How does a binder get a grip on an exposed β-strand surface, where greasy side chains sit among charged ones and stretches of backbone offer hydrogen bonds that water can satisfy just as well? That was the problem posed by this site on the urease accessory protein UreE from Alphaproteobacteria.

The target sequence was: MTTLPTAHRYHSHGHAAASGRVALTYEDRFLRRKTLLTEEGTRILVDLPKTTSLDHGGVLLLEDGREITVIAAAEPLLQVTAEHLPRIAWHIGNRHTPCQIEDTRLLIQPDHVIKQMLTLLGATVTEVSEPFTPEGGAYGHGRTHGHDHSHPHAHDHAQDHSHNHDGAHSHAHDH

The starting binder, a 112-residue nanobody, was: EVQLVESGGGLVQAGGSLRLSCVASGIFRGFNVAAWYRQPPGNERDWVATIRPGSTNYADSVKGRFTVSRDNAKNTLYLQMNSLEPEDTATYYCWDQKEDIWGQGTLVTVSS

Co-folded model of the target and the binder:
């Protein structure tokens, strides 16, 4: 039995020439150490120095030099549309619900209670199966409200989490 | 401790069908991402099929002939194998991603 191909490093931006792809749902993209199955049927070990959010389009670097692209897998979601969409988004955020915000719609994970609330607020809620990349990603889950949160500093590099890009490789839906 | 046990293998003539089962025992919260592999005699273990929430995927050699499914009320993963060929002869193993465990295997022999 040979050792699994192992990744100890992750880069949030990768090249389209990666040698493989792993499709992960939102909950499965926040991990430190786990055996994953690529779309090509290869098992790989992910063993990162710390729990990391693996974003769509990011790259796991295997020890043997291969690169595996992380793809957000299609998963059951609720699509939310409304005349006053920013107000709807505020209510979703007030409940600490992960939310993908687009110009004309919101996406959230299935939740019967929130669906009922949104319908009463005048939103149209329908079921869809799509990749889920909510605002703040998985990293925002670790913040404890009201406790001392001693993150050391803001990074000086450019952050593109606050804008939507419709590049082909950032919205791959090939299921 | 969680264990996986495959069953349903046996001898079948080419063109025949078999249904394999993989039953999880112990404290097990159901299959989420799981896969079937097979090991032909004297060869390495090859991927056959994967099941994920909302999707399935298959090796090219089995597409259209094999179907993976699950019944989490019974903690069971299935592989329906139709139109079997002698090249499908192998020991078949199930694998669960969450627990990172394998079953012991069930032998499928397809005679010509």
């Amino acid at each position: 039995m040979t050792t699994l191909p192992t990744a100890h490093r992750y880069h949030s931006h990768g090249h389209a020439a990666a040698s493989g792809r792993v499709a992960l749902t939102y909950e499965d993209r926040f991990l430190r150490r786990k055996t994953l199955l690529t779309e090509e049927g290869t098992r790989i070990l992910v063993d990162l120095p710390k729990t990391t959010s693996l974003d769509h389009g990011g790259v796991l670097l295997l020890e043997d030099g291969r690169e595996i692209t992380v793809i957000a897998a299609a998963e059951p979601l609720l699509q939310v549309t409304a005349e006053h969409l920013p107000r709807i988004a505020w209510h979703i955020g007030n409940r600490h619900t992960p939310c993908q915000i687009e110009d004309t719609r919101l996406l959230i994970q299935p939740d019967h209670v929130i669906k009922q609330m949104l319908t009463l607020l005048g939103a149209t809620v329908t079921e869809v199966s799509e990749p889920f990349t909510p605002e703040g990603g998985a990293y925002g889950h670790g913040r404890t409200h009201g406790h001392d949160h001693s993150h050391p500093h803001a990074h000086d590099h450019a952050q593109d989490h606050s804008h939507n890009h419709d590049g082909a490789h950032s919205h791959a839906h090939d299921h | 401790e969680v264990q996986l046990v495959e069953s349903g293998g046996g001898l079948v003539q080419a063109g025949g069908s078999l249904r394999l089962s993989c039953v999880a025992s112990g404290i097990f919260r159901g299959f989420n991402v799981a896969a079937w592999y097979r090991q032909p005699p004297g060869n390495e273990r090859d991927w056959v099929a994967t099941i994920r929430p909302g999707s399935t995927n298959y090796a090219d050699s089995v597409k259209g002939r094999f179907t993976v499914s699950r019944d989490n009320a019974k903690n069971t993963l299935y592989l329906q194998m139709n139109s079997l060929e002698p090249e499908d002869t192998a020991t078949y193993y199930c694998w669960d991603q969450k627990e990172d465990i394998w079953g012991q295997g069930t032998l499928v022999t397809v005679s010509s």

Residues were numbered sequentially along each chain. Every structure here came from a model, and every effect on binding was computed from those modelled interfaces rather than measured.

At the start, the nanobody's CDR3 lay against target residues Thr35 to Leu37 and Arg43, CDR2 reached target Leu37 and Glu39, and the framework met target Gly41 and Arg43. Each variant was built on the running best and compared with it.

## Variant 1: W95F

We began in CDR3, where binder Trp95 packed against target Thr35, Leu37 and Arg43. The substitution W95F was predicted to be damaging, and the starting design remained the running best. No reliable pose emerged. Phenylalanine is aromatic too, but its single ring probably could not span all three partners.

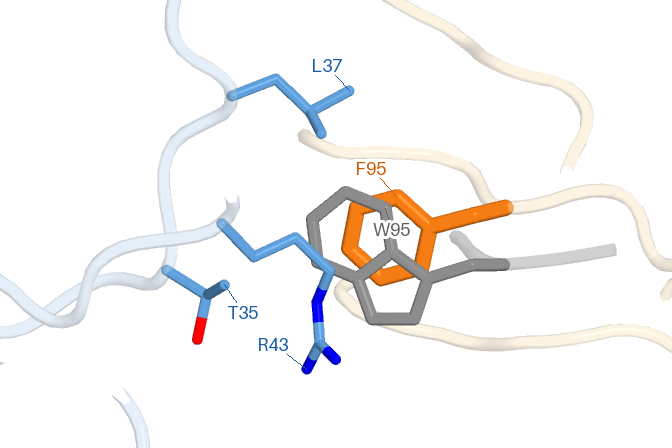
W95F is shown beside target Thr35, Leu37 and Arg43, with the old side chain in gray, the new one in orange and target residues in blue. Each close-up shows one of several predicted models, with close polar atoms joined by dashes; the text counts only contacts that most of the models share.

## Variant 2: W95D

W95D put a small acid in place of the same tryptophan, next to target Arg43. The prediction was that this would be severely damaging, and the model could not place the binder with confidence. Any attraction to the arginine apparently did not repay the lost packing on target Thr35 and Leu37.

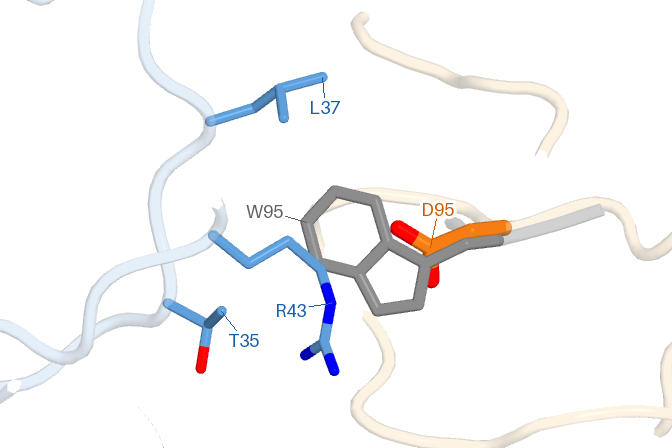
W95D is laid onto the earlier design's pose, near target Thr35, Leu37 and Arg43.

## Variant 3: D100G

Also in CDR3, binder Asp100 packed on target Thr35, hydrogen-bonded to it and formed a salt bridge with target Arg43. Removing its side chain with D100G was predicted to be damaging. The pose became uncertain, plausibly because glycine could supply none of those side-chain interactions.

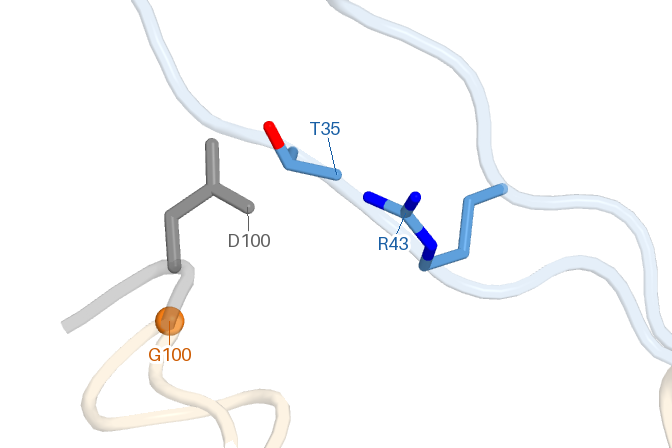
D100G is shown with target Thr35 and Arg43.

## Variant 4: D100L

D100L exchanged that aspartate, the partner of target Thr35 and Arg43, for a branched hydrocarbon. This was also predicted to be damaging, with no dependable pose. Leucine has roughly the shape of aspartate, so filling the space seemed insufficient without the polar chemistry.

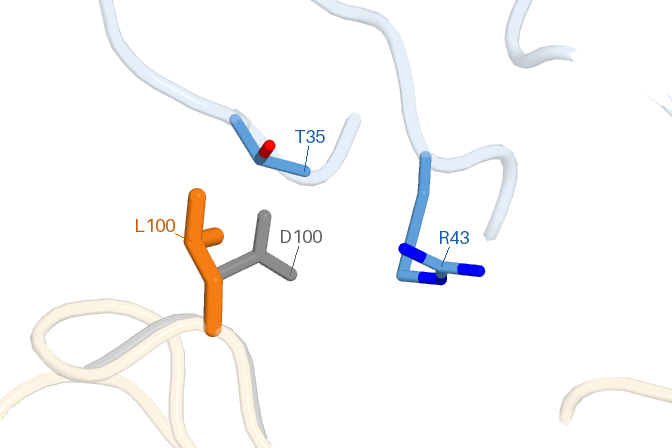
D100L is overlaid on the earlier design's pose, with target Thr35 and Arg43.

## Variant 5: A35G and P53K

Here two binder residues changed together. Ala35 in CDR1 had grazed target Leu37, and Pro53 in CDR2 had grazed target Ala74. The pair was predicted to be strongly damaging, so the starting design stayed. There was no trustworthy pose, and such faint contacts did not explain the loss. Both substitutions could have loosened the backbone, but neither could be blamed individually.

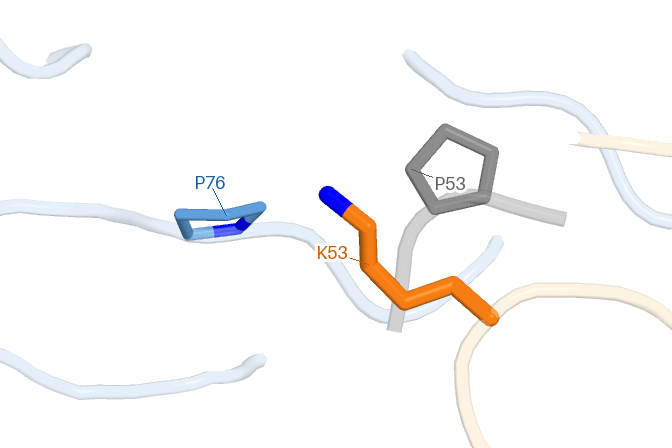
P53K is shown near target Pro76.

## Variant 6: T50L

Binder Thr50, in CDR2, packed on target Leu37. T50L was predicted to be tolerated, with little net change, and was not carried forward. The leucine touched target Leu37 and Glu39. Elsewhere, binder Val33 gained packing on target Leu37, Arg52 a salt bridge with target Glu39, and Lys98 a backbone hydrogen bond to target Lys34. Notice that extra contacts did not add up to a better prediction.

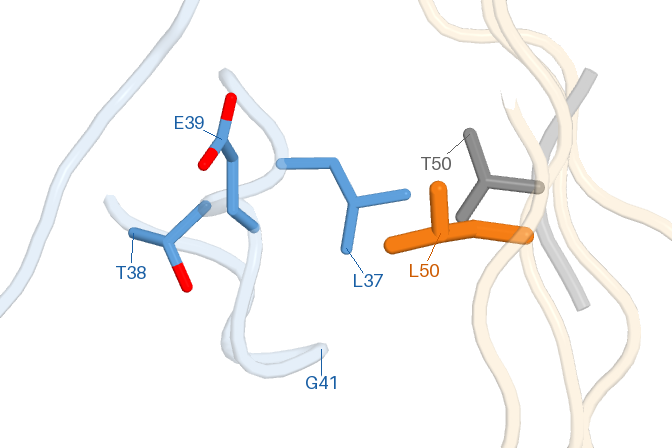
T50L is shown with target Leu37, Thr38, Glu39 and Gly41.

## Variant 7: D100N

What about an amide at binder Asp100? D100N kept the size of the residue that engaged target Thr35 and Arg43 but removed its charge. Even this was predicted to be damaging, and no pose was convincing. Because asparagine can still hydrogen-bond, the result pointed to the salt bridge as the likely requirement.

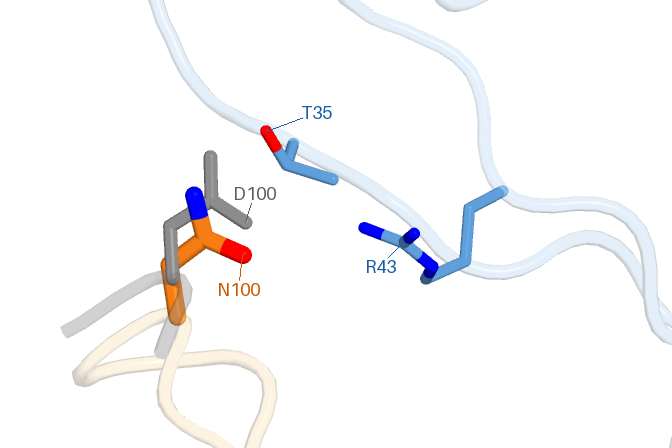
D100N is shown beside target Thr35 and Arg43.

## Variant 8: V33L and S55G

Neither binder Val33 in CDR1 nor Ser55 in CDR2 had a steady contact with the target. Together, V33L and S55G were predicted to be advantageous, and this variant became the running best. Leu33 now packed on target Leu37, while Gly55 made no consistent contact. Binder Arg52 and Gln97 lost their hydrogen bonds to the target Leu37 backbone, and Gln97 gained one to the target Thr35 backbone. The added hydrophobic packing was a plausible cause, although the substitutions were never separated.

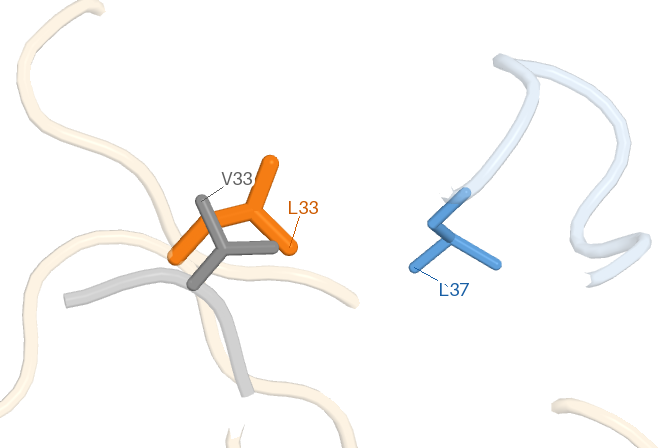
V33L is shown next to target Leu37.

## Variant 9: Q97N

In the new running best, Gln97 of CDR3 packed on target Lys34 and hydrogen-bonded to the target Thr35 backbone. Shortening it by one methylene, Q97N, was predicted to be very damaging. The model found no secure pose, perhaps because the shorter amide could not reach the strand.

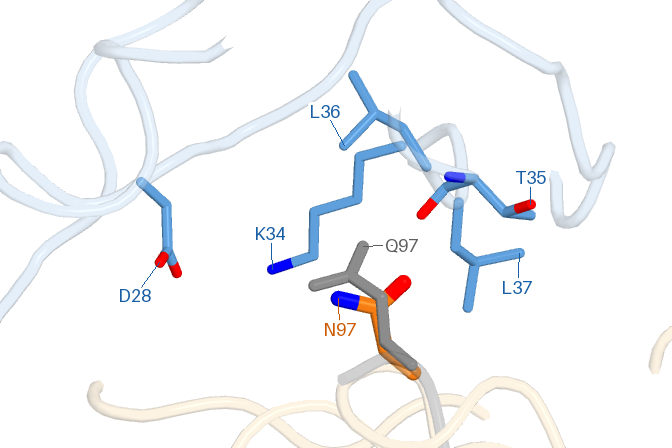
Q97N is shown with target Asp28, Lys34, Thr35, Leu36 and Leu37.

## Variant 10: W95H

W95H returned to the binder tryptophan that covered target Thr35, Leu37 and Arg43. Histidine there was predicted to be highly damaging and left the pose unresolved. Taken with phenylalanine and aspartate, this suggested a need for a broad, largely nonpolar ring, with small polar replacements costing most.

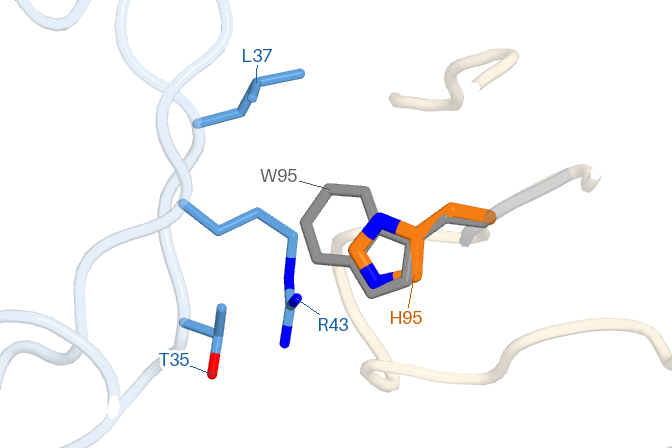
W95H is placed onto the earlier design's pose, beside target Thr35, Leu37 and Arg43.

## Variant 11: R52Y and P53M

In CDR2, binder Arg52 brushed target Ala23 and Ala73, while Pro53 brushed target Thr25, Ala74 and Pro76. The combination of R52Y and P53M was predicted to be tolerated but essentially neutral, and was set aside. Met53 packed on target Pro76, and Tyr52 lightly touched target Ala23 and Glu39. Binder Gln97 moved its hydrogen bond from the target Thr35 backbone to that of Leu37. Either both substitutions mattered little or their effects cancelled.

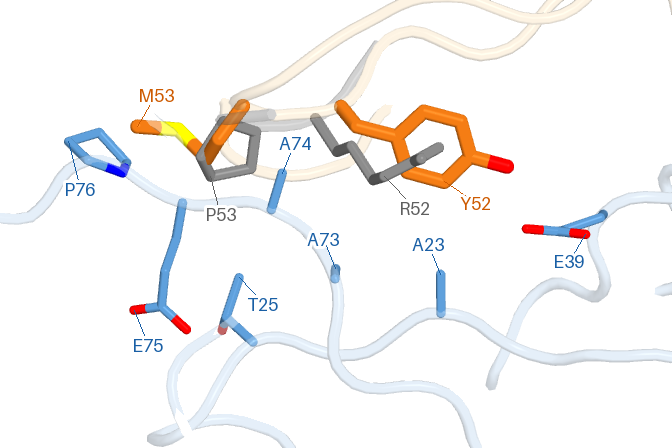
R52Y and P53M are shown among target Ala23, Thr25, Glu39 and Ala73 to Pro76.

## Variant 12: G54R

Binder Gly54, in CDR2, made a backbone-to-backbone hydrogen bond with target Ala74. G54R was predicted to be damaging, leaving the running best unchanged. The hydrogen bond disappeared, and the arginine only skimmed target Ala74 and Ser129. Its long, charged side chain seemingly offered too little packing in return.

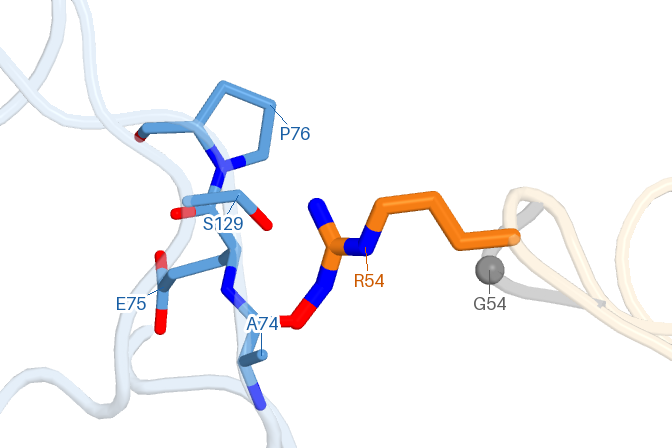
G54R is shown with target Ala74, Glu75, Pro76 and Ser129, the old binder laid onto the new pose.

## Variant 13: G54V

G54V replaced the same glycine, bonded to the backbone of target Ala74, with a short, branched side chain. This was predicted to be strongly advantageous and became the running best. Val54 packed on target Ala74, Glu75, Pro76 and Ser129. Binder Gln97 switched from the target Thr35 backbone to that of Leu37, and binder Asn57 lost its bond to the target Glu39 backbone. A compact hydrophobic group probably fitted this patch well enough to outweigh the lost hydrogen bonds.

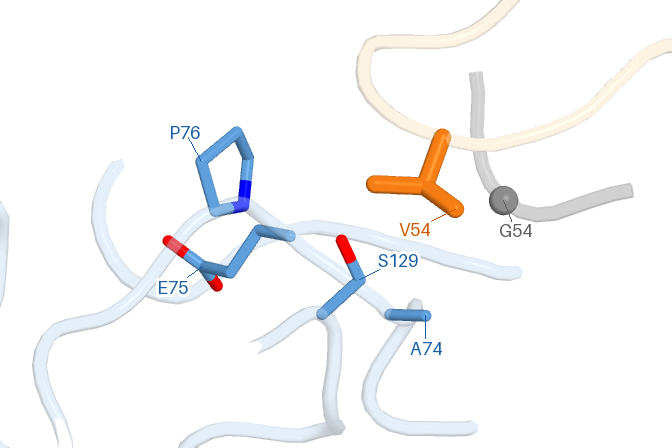
G54V is shown with target Ala74, Glu75, Pro76 and Ser129.

## Variant 14: R52Y

Binder Arg52 now made only glancing contacts with target Ala23, Leu37, Thr38 and Glu39. On its own, in this background, R52Y was predicted to be advantageous, and it joined the running best. Tyr52 lay loosely against target Ala23, Thr38 and Glu39, and binder Asn57 recovered its hydrogen bond to the Glu39 backbone. The benefit may have been indirect, through the positioning of CDR2. Its earlier neutral showing had involved both P53M and a glycine at position 54.

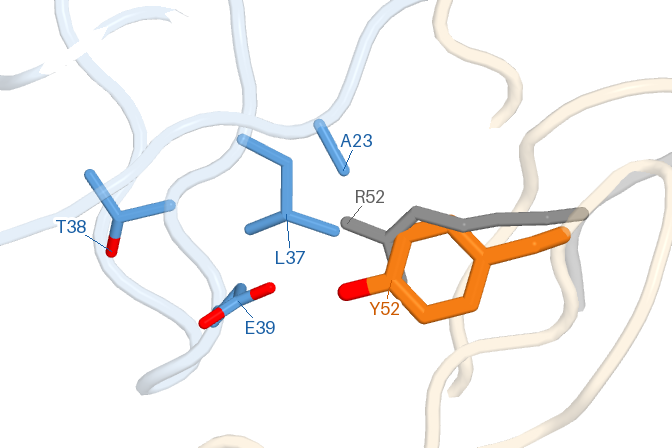
R52Y is shown near target Ala23, Leu37, Thr38 and Glu39.

## Variant 15: Y52F

Y52F removed the hydroxyl from the binder tyrosine that skimmed target Ala23, Thr38 and Glu39. The change was predicted to be damaging, so tyrosine stayed. Phe52 retained just a faint contact with target Ala23. The hydroxyl may have suited the polar surroundings of target Thr38 and Glu39, though no steady hydrogen bond accounted for it.

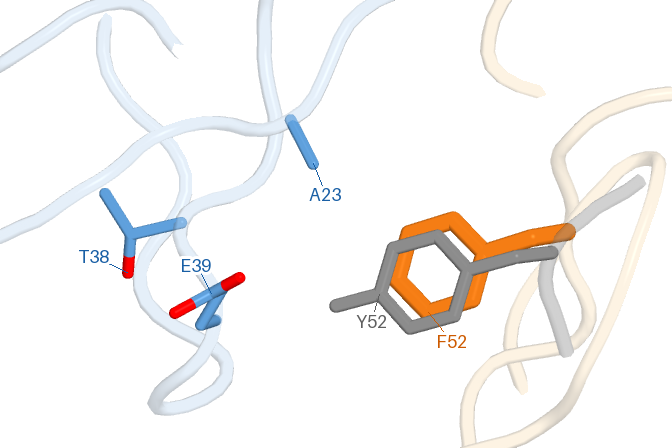
Y52F is shown with target Ala23, Thr38 and Glu39.

## Variant 16: D100F

D100F put an aromatic ring where binder Asp100 engaged target Thr35 and Arg43. It was predicted to be severely damaging, and no credible pose was obtained. Like the other replacements here it lacked the negative charge, and its bulk may have added to the cost.

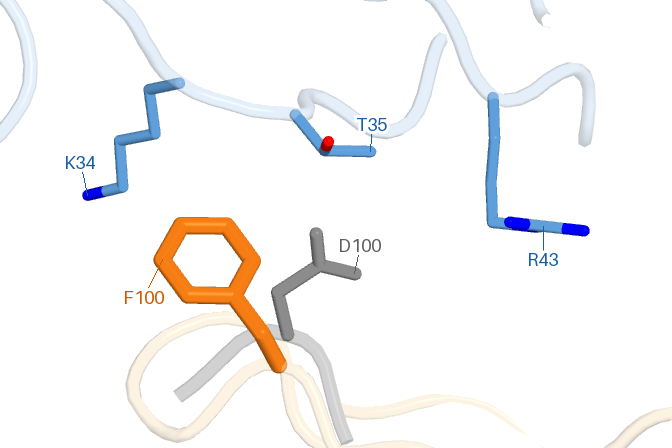
D100F is shown with target Lys34, Thr35 and Arg43.

## What the predictions favored

The best design overall was variant 14, carrying V33L, R52Y, G54V and S55G. It had a confidently modelled interface and was predicted to bind far better than the start.

Its sequence was: EVQLVESGGGLVQAGGSLRLSCVASGIFRGFNLAAWYRQPPGNERDWVATIYPVGTNYADSVKGRFTVSRDNAKNTLYLQMNSLEPEDTATYYCWDQKEDIWGQGTLVTVSS

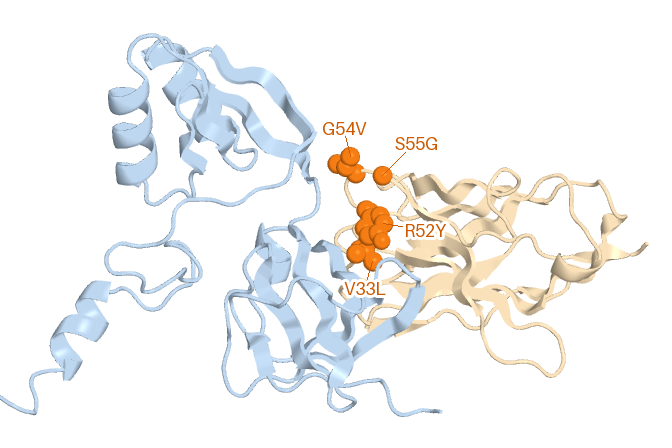
The whole final complex is shown with the target in pale blue, the binder in pale orange and the side chains that differ from the start as orange spheres.

So what did this target want? In CDR3, the predictions favored the broad ring of Trp95 across target Thr35, Leu37 and Arg43, the negative charge of Asp100 beside Arg43, and the reach of Gln97 to the strand backbone. Binder Leu33 and Thr50 also packed on target Leu37, although Leu33 was only tested together with Gly55. Binder Tyr37, Trp47, Asn57 and Trp102 supported the interface around target Glu39 to Arg43 but were never varied.

In CDR2, the predictions favored a compact hydrophobic valine at position 54, against target Ala74, Glu75 and Ser129, and tyrosine over arginine or phenylalanine at position 52. They argued against shrinking Trp95, neutralizing Asp100, shortening Gln97, putting a long charged side chain at position 54, or combining A35G with P53K.